# A minibinder for a putative tRNA amidotransferase domain protein

Target, a putative tRNA amidotransferase domain protein: MSLIEKLNNDALAARKAAMRKEAGGEHAVLLATVAADAAMIAKNDRQTPGRDVTDEDVVATLKKHIGGIDTTLAELTKRGRSEEEQSRFIVERRRLEAYLPQTLSGGDLTDAIHATAAKLGVDLHVKSTKAIVADLQEQFPGQIDSSEVARYLKNV

Starting binder: DDAKEALEAFYREQIRPYKKLVEELKESGAPPRTYEYLRYRVKKYREQYRDFIEQLEEEEEDD

All structures and effects described here came from computation, and none was measured in an experiment.

## Aromatic and charged contacts along both helices

The first mutant changed Phe10 to Trp and Glu24 to Met in the binder's first helix. Phe10 had rested on target Ala18 and Gly25, and Glu24 had formed a salt bridge with target Arg81. Predicted binding was essentially unchanged, so the starting design remained the incumbent, the best so far. The tryptophan also reached target Glu26, while methionine lay against Arg81, perhaps replacing charge pairing with nonpolar contact.

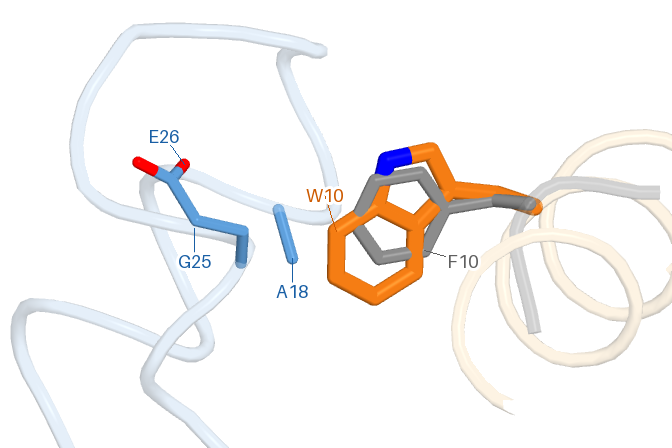
Phe10 to Trp beside target Ala18, Gly25 and Glu26, with the old side chain gray, the new one orange and target residues blue. Here and below, any dashes link polar atoms that lie close in one sampled model; only those that persist from model to model count as bonds in the text.

In the second helix, Tyr37 to Trp was paired with Gln48 to Glu. Tyr37 had hydrogen-bonded to target His65 and packed against it, Gly68 and Ile69; Gln48 had touched target Val29 and hydrogen-bonded to its backbone and to Thr33. Predicted affinity fell, and the pair was discarded. Trp37 left His65 and reached target Thr72 and Phe89, while Glu48 exchanged its hydrogen bonds for a salt bridge with target Arg15. Losing the His65 contact may have mattered, although neither substitution was tested alone.

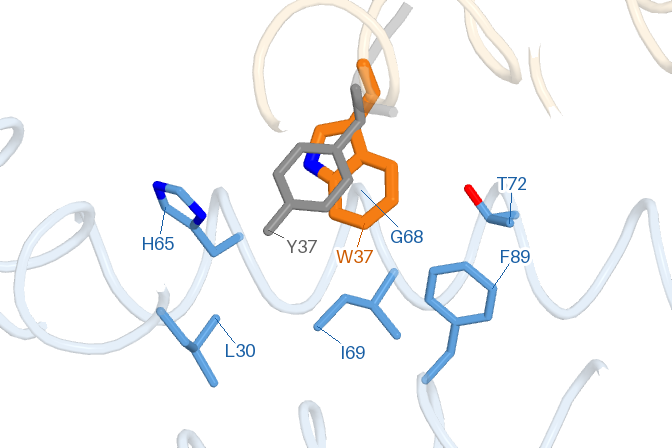
Tyr37 to Trp among target His65, Gly68, Ile69, Thr72 and Phe89.

Arg41 to Tyr came with Asp51 to Glu. Arg41 had packed on target Leu30 and formed a salt bridge with Glu92, whereas Asp51 had only grazed target Arg15. The predicted effect was negative, and the incumbent stayed. Tyr41 touched target Val29 and Leu30, and Glu51 found no lasting partner. A plausible cause was that a neutral ring could not balance the charge of Glu92.

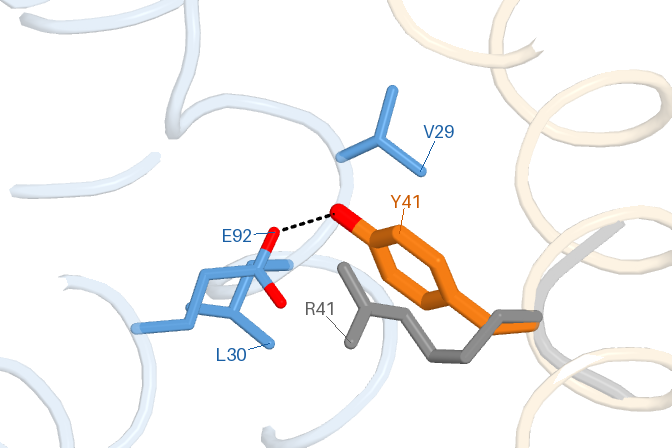
Arg41 to Tyr near target Val29, Leu30 and Glu92.

Leu25 to Lys and Phe52 to Tyr altered residues that had packed on target Arg79 and on target Arg15 and Met19, respectively. Predicted affinity held about level. Lys25 paired with target Glu75 but sat near the like-charged Arg79, so attraction and repulsion may have cancelled. Tyr52 retained only Arg15.

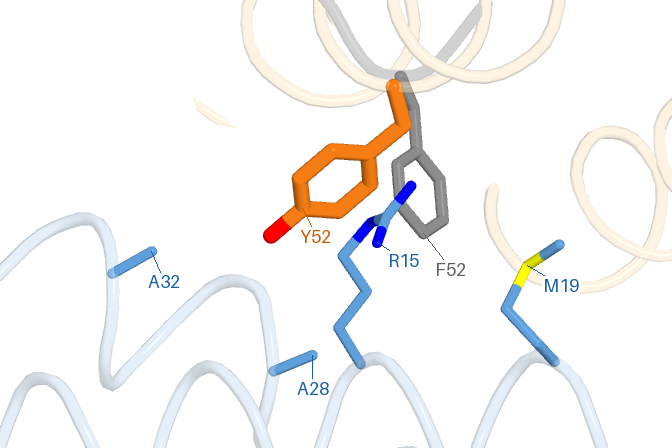
Phe52 to Tyr beside target Arg15 and Met19.

## The target surface from Ala18 to Thr33

Tyr45 to Trp enlarged a binder ring that had leaned on target Val29. This left predicted binding much the same. The indole still met Val29, so its extra area apparently found little use, and binder Gln48 lost both hydrogen bonds to the target.

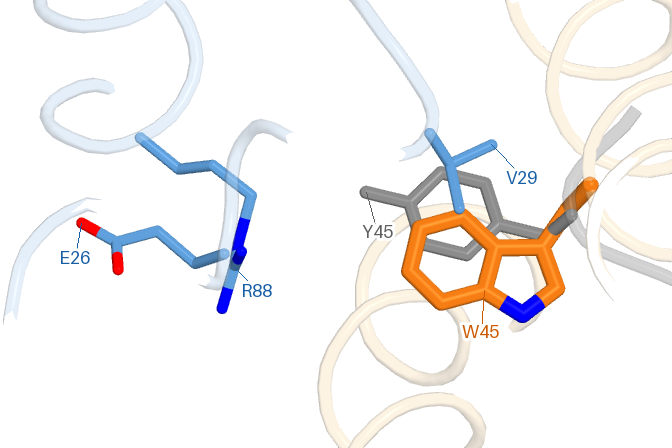
Tyr45 to Trp near target Glu26, Val29 and Arg88.

Gln48 to Thr shortened the side chain that, in the incumbent, bonded to target Thr33 and the Val29 backbone. The predicted effect was neutral. Threonine kept the packing on Val29 without either hydrogen bond, suggesting that these bonds offered little advantage over bonds to water.

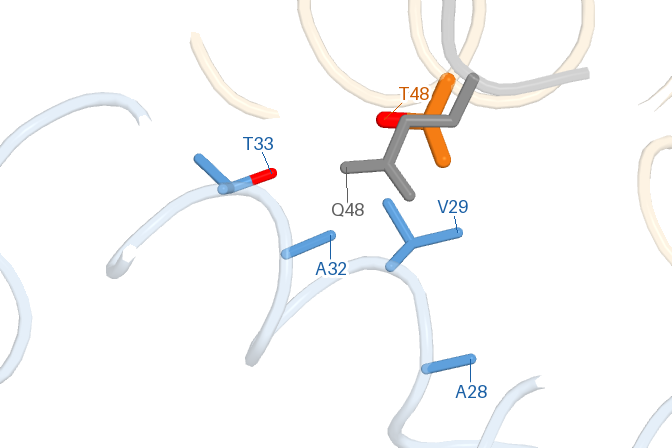
Gln48 to Thr beside target Val29, Ala32 and Thr33.

Phe10 to Leu removed the binder ring lying on target Ala18 and Gly25. Predicted affinity scarcely moved. Leucine only brushed that surface, while binder Lys44 gained a salt bridge with target Asp37. Either the ring contributed little or adjustments elsewhere compensated.

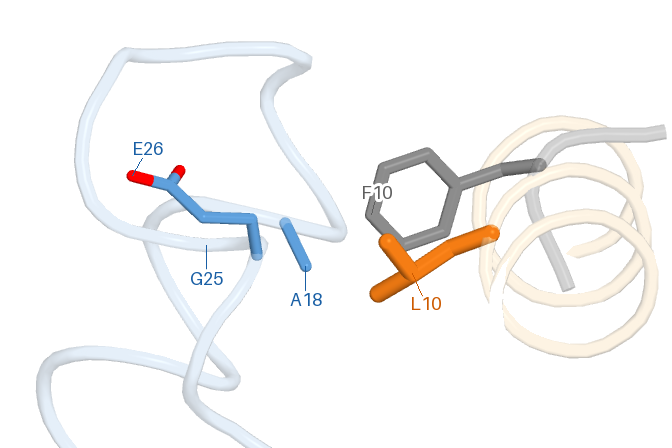
Phe10 to Leu near target Ala18, Gly25 and Glu26.

## Polar side chains and tyrosines

Thr34 to Ser took a methyl group from a second-helix residue touching target Glu75. Predicted binding was unaffected. Serine maintained the contact, so the methyl seemed dispensable.

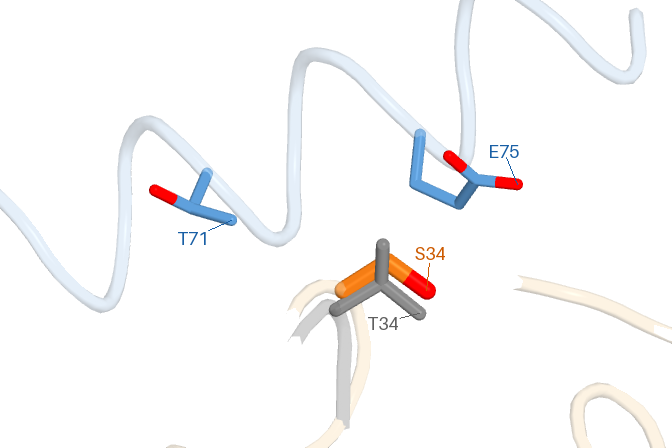
Thr34 to Ser beside target Thr71 and Glu75.

Lys44 to Gln neutralized a binder side chain that had lain against target Thr33. There was no appreciable change in predicted affinity. Glutamine packed there too, implying that this contact did not need a positive charge.

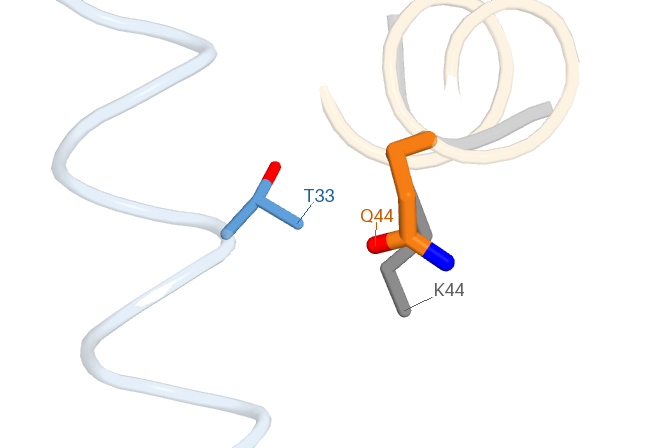
Lys44 to Gln next to target Thr33.

Tyr40 to Phe and Tyr45 to Phe removed two hydroxyls together. Tyr40 had packed on target Thr33 and hydrogen-bonded to Asp37, and Tyr45 had touched target Val29. Predicted binding remained comparable to the incumbent's. Both rings kept their packing, and the lost bond to Asp37 appeared to cost little.

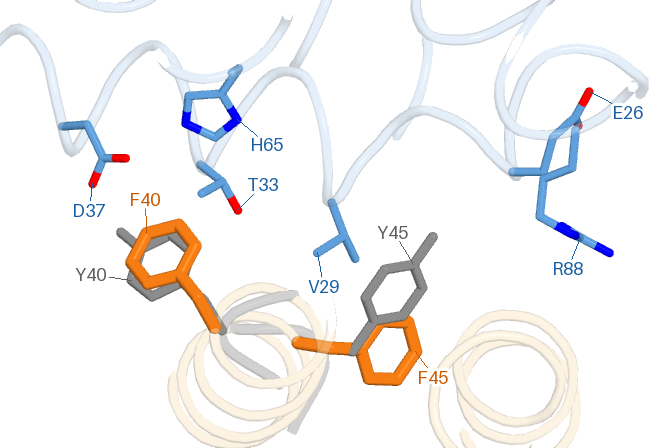
Tyr40 to Phe and Tyr45 to Phe, with target Val29, Thr33 and Asp37.

On the first helix, Pro17 to Asp accompanied Tyr18 to Ala. Both original residues had packed on target Arg88, and Tyr18 had also touched target Phe89 and hydrogen-bonded to Glu92. The net predicted effect was negligible. Ala18 of the binder made no stable contact, but Asp17 formed a salt bridge with Arg88, and the start of the helix gained contacts with target Arg15, Met19 and Lys21. These gains may have offset the missing ring.

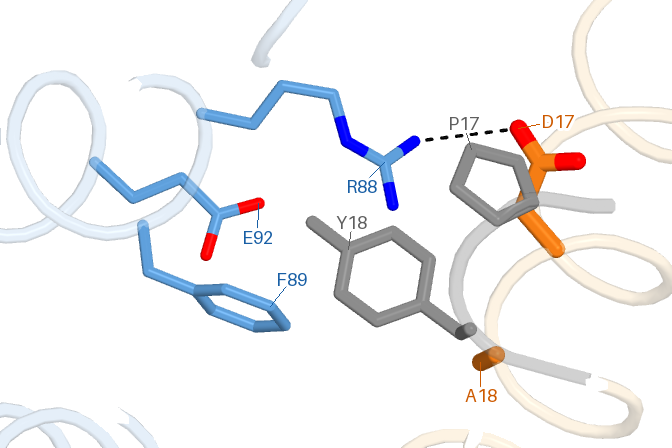
Pro17 to Asp and Tyr18 to Ala, with target Arg88, Phe89 and Glu92.

Tyr40 to Trp placed a larger ring where the binder had met target Thr33 and Asp37. Predicted binding again showed no real change. Tryptophan lay against target Asp37, Lys64 and His65 without the hydrogen bond, apparently trading one adequate arrangement for another.

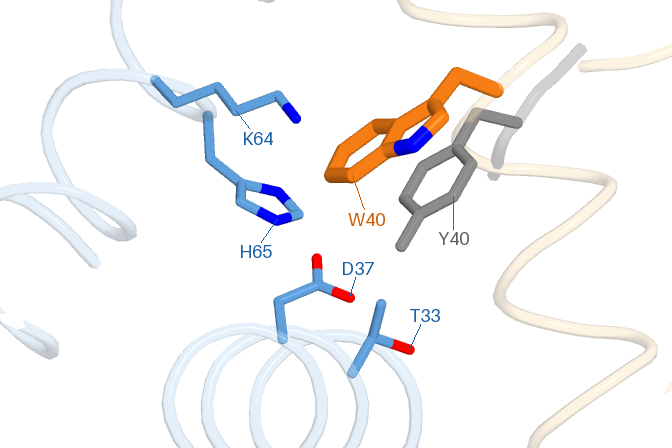
Tyr40 to Trp among target Thr33, Asp37, Lys64 and His65.

## The far end of the second helix

Gln48 to Met replaced the amide that bonded to target Val29 and Thr33 with a nonpolar group. Predicted affinity stayed about level, and the binder still retained its starting sequence. Methionine packed on target Val29 and Ala32, further evidence that this position could do without hydrogen bonds.

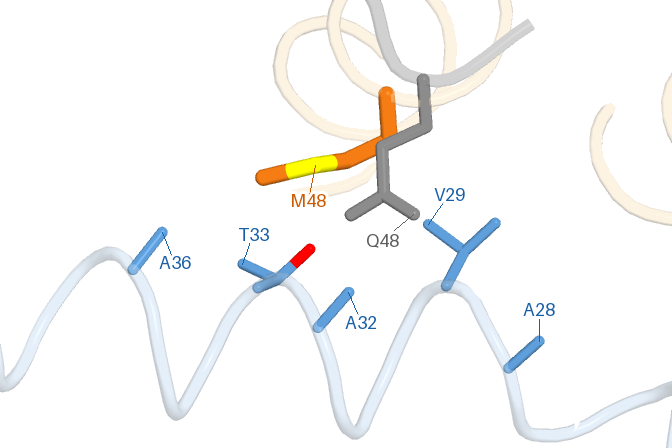
Gln48 to Met beside target Val29, Ala32 and Thr33.

Tyr45 to His was combined with Phe52 to Trp. Tyr45 had contacted target Val29, and Phe52 target Arg15 and Met19. Predicted affinity rose, and this mutant became the incumbent. His45 stayed on Val29 and Trp52 packed on Arg15, while binder Tyr11 lost its contact with Val29 and Gln48 lost its hydrogen bonds. A broad indole suits the flat, charged end of arginine and may have helped, but the two substitutions were not separated.

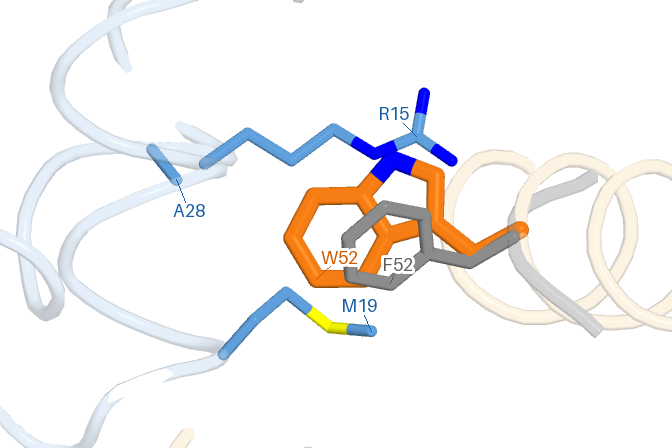
Phe52 to Trp near target Arg15 and Met19.

## The start of the first helix and positions opposite

Tyr11 to Lys changed a binder residue that no longer had a steady partner on the target. The predicted effect was positive, and the lysine was carried forward. It made no steady contact either, so any benefit was presumably indirect. Binder Glu5 gained a salt bridge with target Lys21, Phe10 moved from target Ala18 to Val29, and Glu13 formed a backbone hydrogen bond to target Arg88, consistent with a reseating of the first helix.

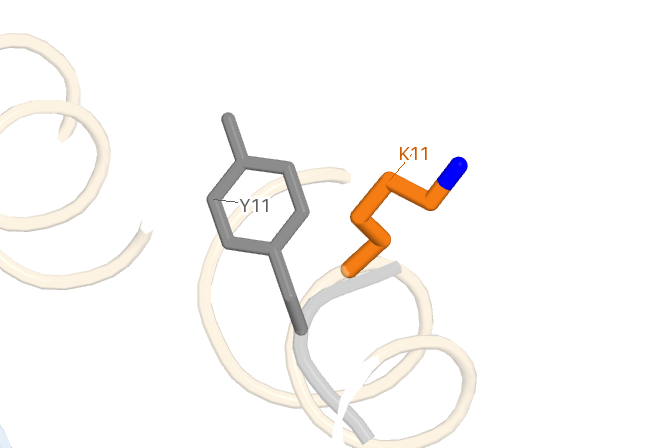
Tyr11 to Lys, with no target residue close enough to be drawn.

Ala6 to Leu was made together with Glu54 to Arg. Ala6 had barely reached target Ala18 and Met19, and Glu54 had no regular target contact. Predicted binding was improved, and both substitutions entered the incumbent. Leu6 packed on target Met19 and Lys21, and binder Tyr18 gained a hydrogen bond to target Arg88. The longer nonpolar side chain probably filled space that alanine could not, although Arg54, while still making no steady contact, might have contributed through charge.

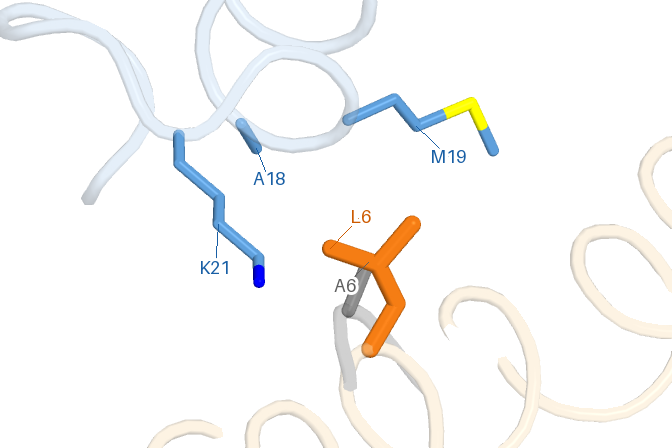
Ala6 to Leu beside target Ala18, Met19 and Lys21.

Glu5 to Val was joined by Lys44 to Arg. Glu5 had formed the salt bridge with target Lys21, and Lys44 had rested on target Thr33. Predicted affinity fell sharply, and the incumbent was retained. Val5 had no stable contact, Arg44 stayed on Thr33, and binder Tyr18 lost its hydrogen bond to target Arg88 and its packing on Glu92. The broken salt bridge was the likelier cause, with valine's poor helix propensity a possible addition, but an effect of Arg44 could not be excluded.

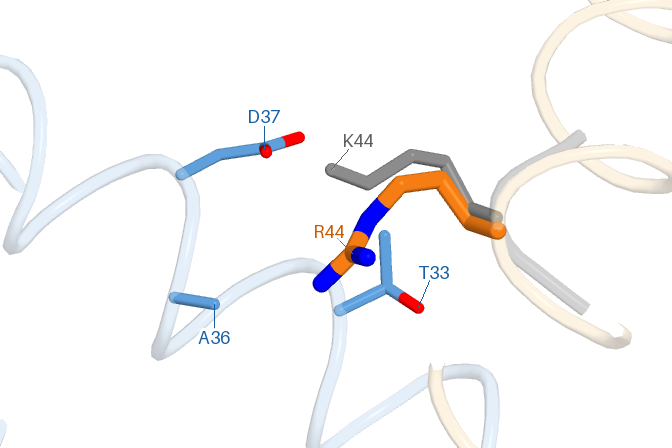
Lys44 to Arg near target Thr33, Ala36 and Asp37.

## The interface as a whole

The best design carried Ala6 to Leu, Tyr11 to Lys, Tyr45 to His, Phe52 to Trp and Glu54 to Arg. Its predicted binding was far better than that of the starting binder, and its interface was modelled with confidence.

Final binder: DDAKELLEAFKREQIRPYKKLVEELKESGAPPRTYEYLRYRVKKHREQYRDWIRQLEEEEEDD

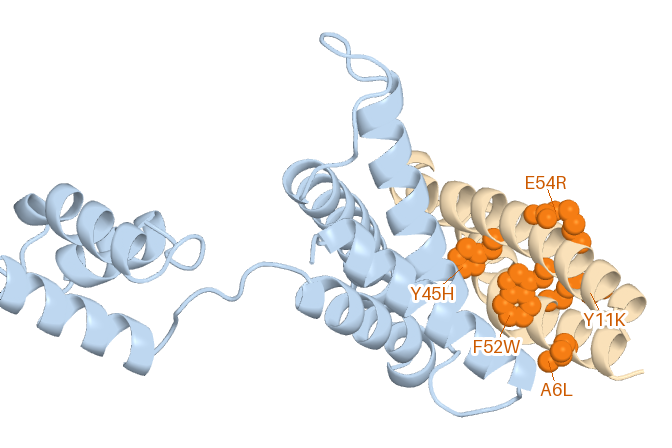
The final complex, with the target pale blue, the binder pale orange and side chains that differ from the start as orange spheres.

The predictions favored a binder that covered the target's Arg15, Met19 and Lys21 patch, with an acid at position 5, a sizeable nonpolar side chain at 6 and a large aromatic at 52. They also favored Tyr37 at target His65 and a positive residue at 41 facing target Glu92. All these preferences were inferred from paired substitutions; only the advantage of lysine over tyrosine at 11 was isolated. Binder Leu21 and Leu38, never varied, supplied nonpolar packing around target Phe89.

Binder positions 10, 34, 40 and 48 tolerated alternatives, and extra bulk at 10, 40 or 45 brought no predicted gain. The combinations to avoid were Trp37 with Glu48, Tyr41 with Glu51 and, above all, Val5 with Arg44, each of which removed a hydrogen bond or salt bridge to the target, at His65, Glu92 and Lys21 respectively.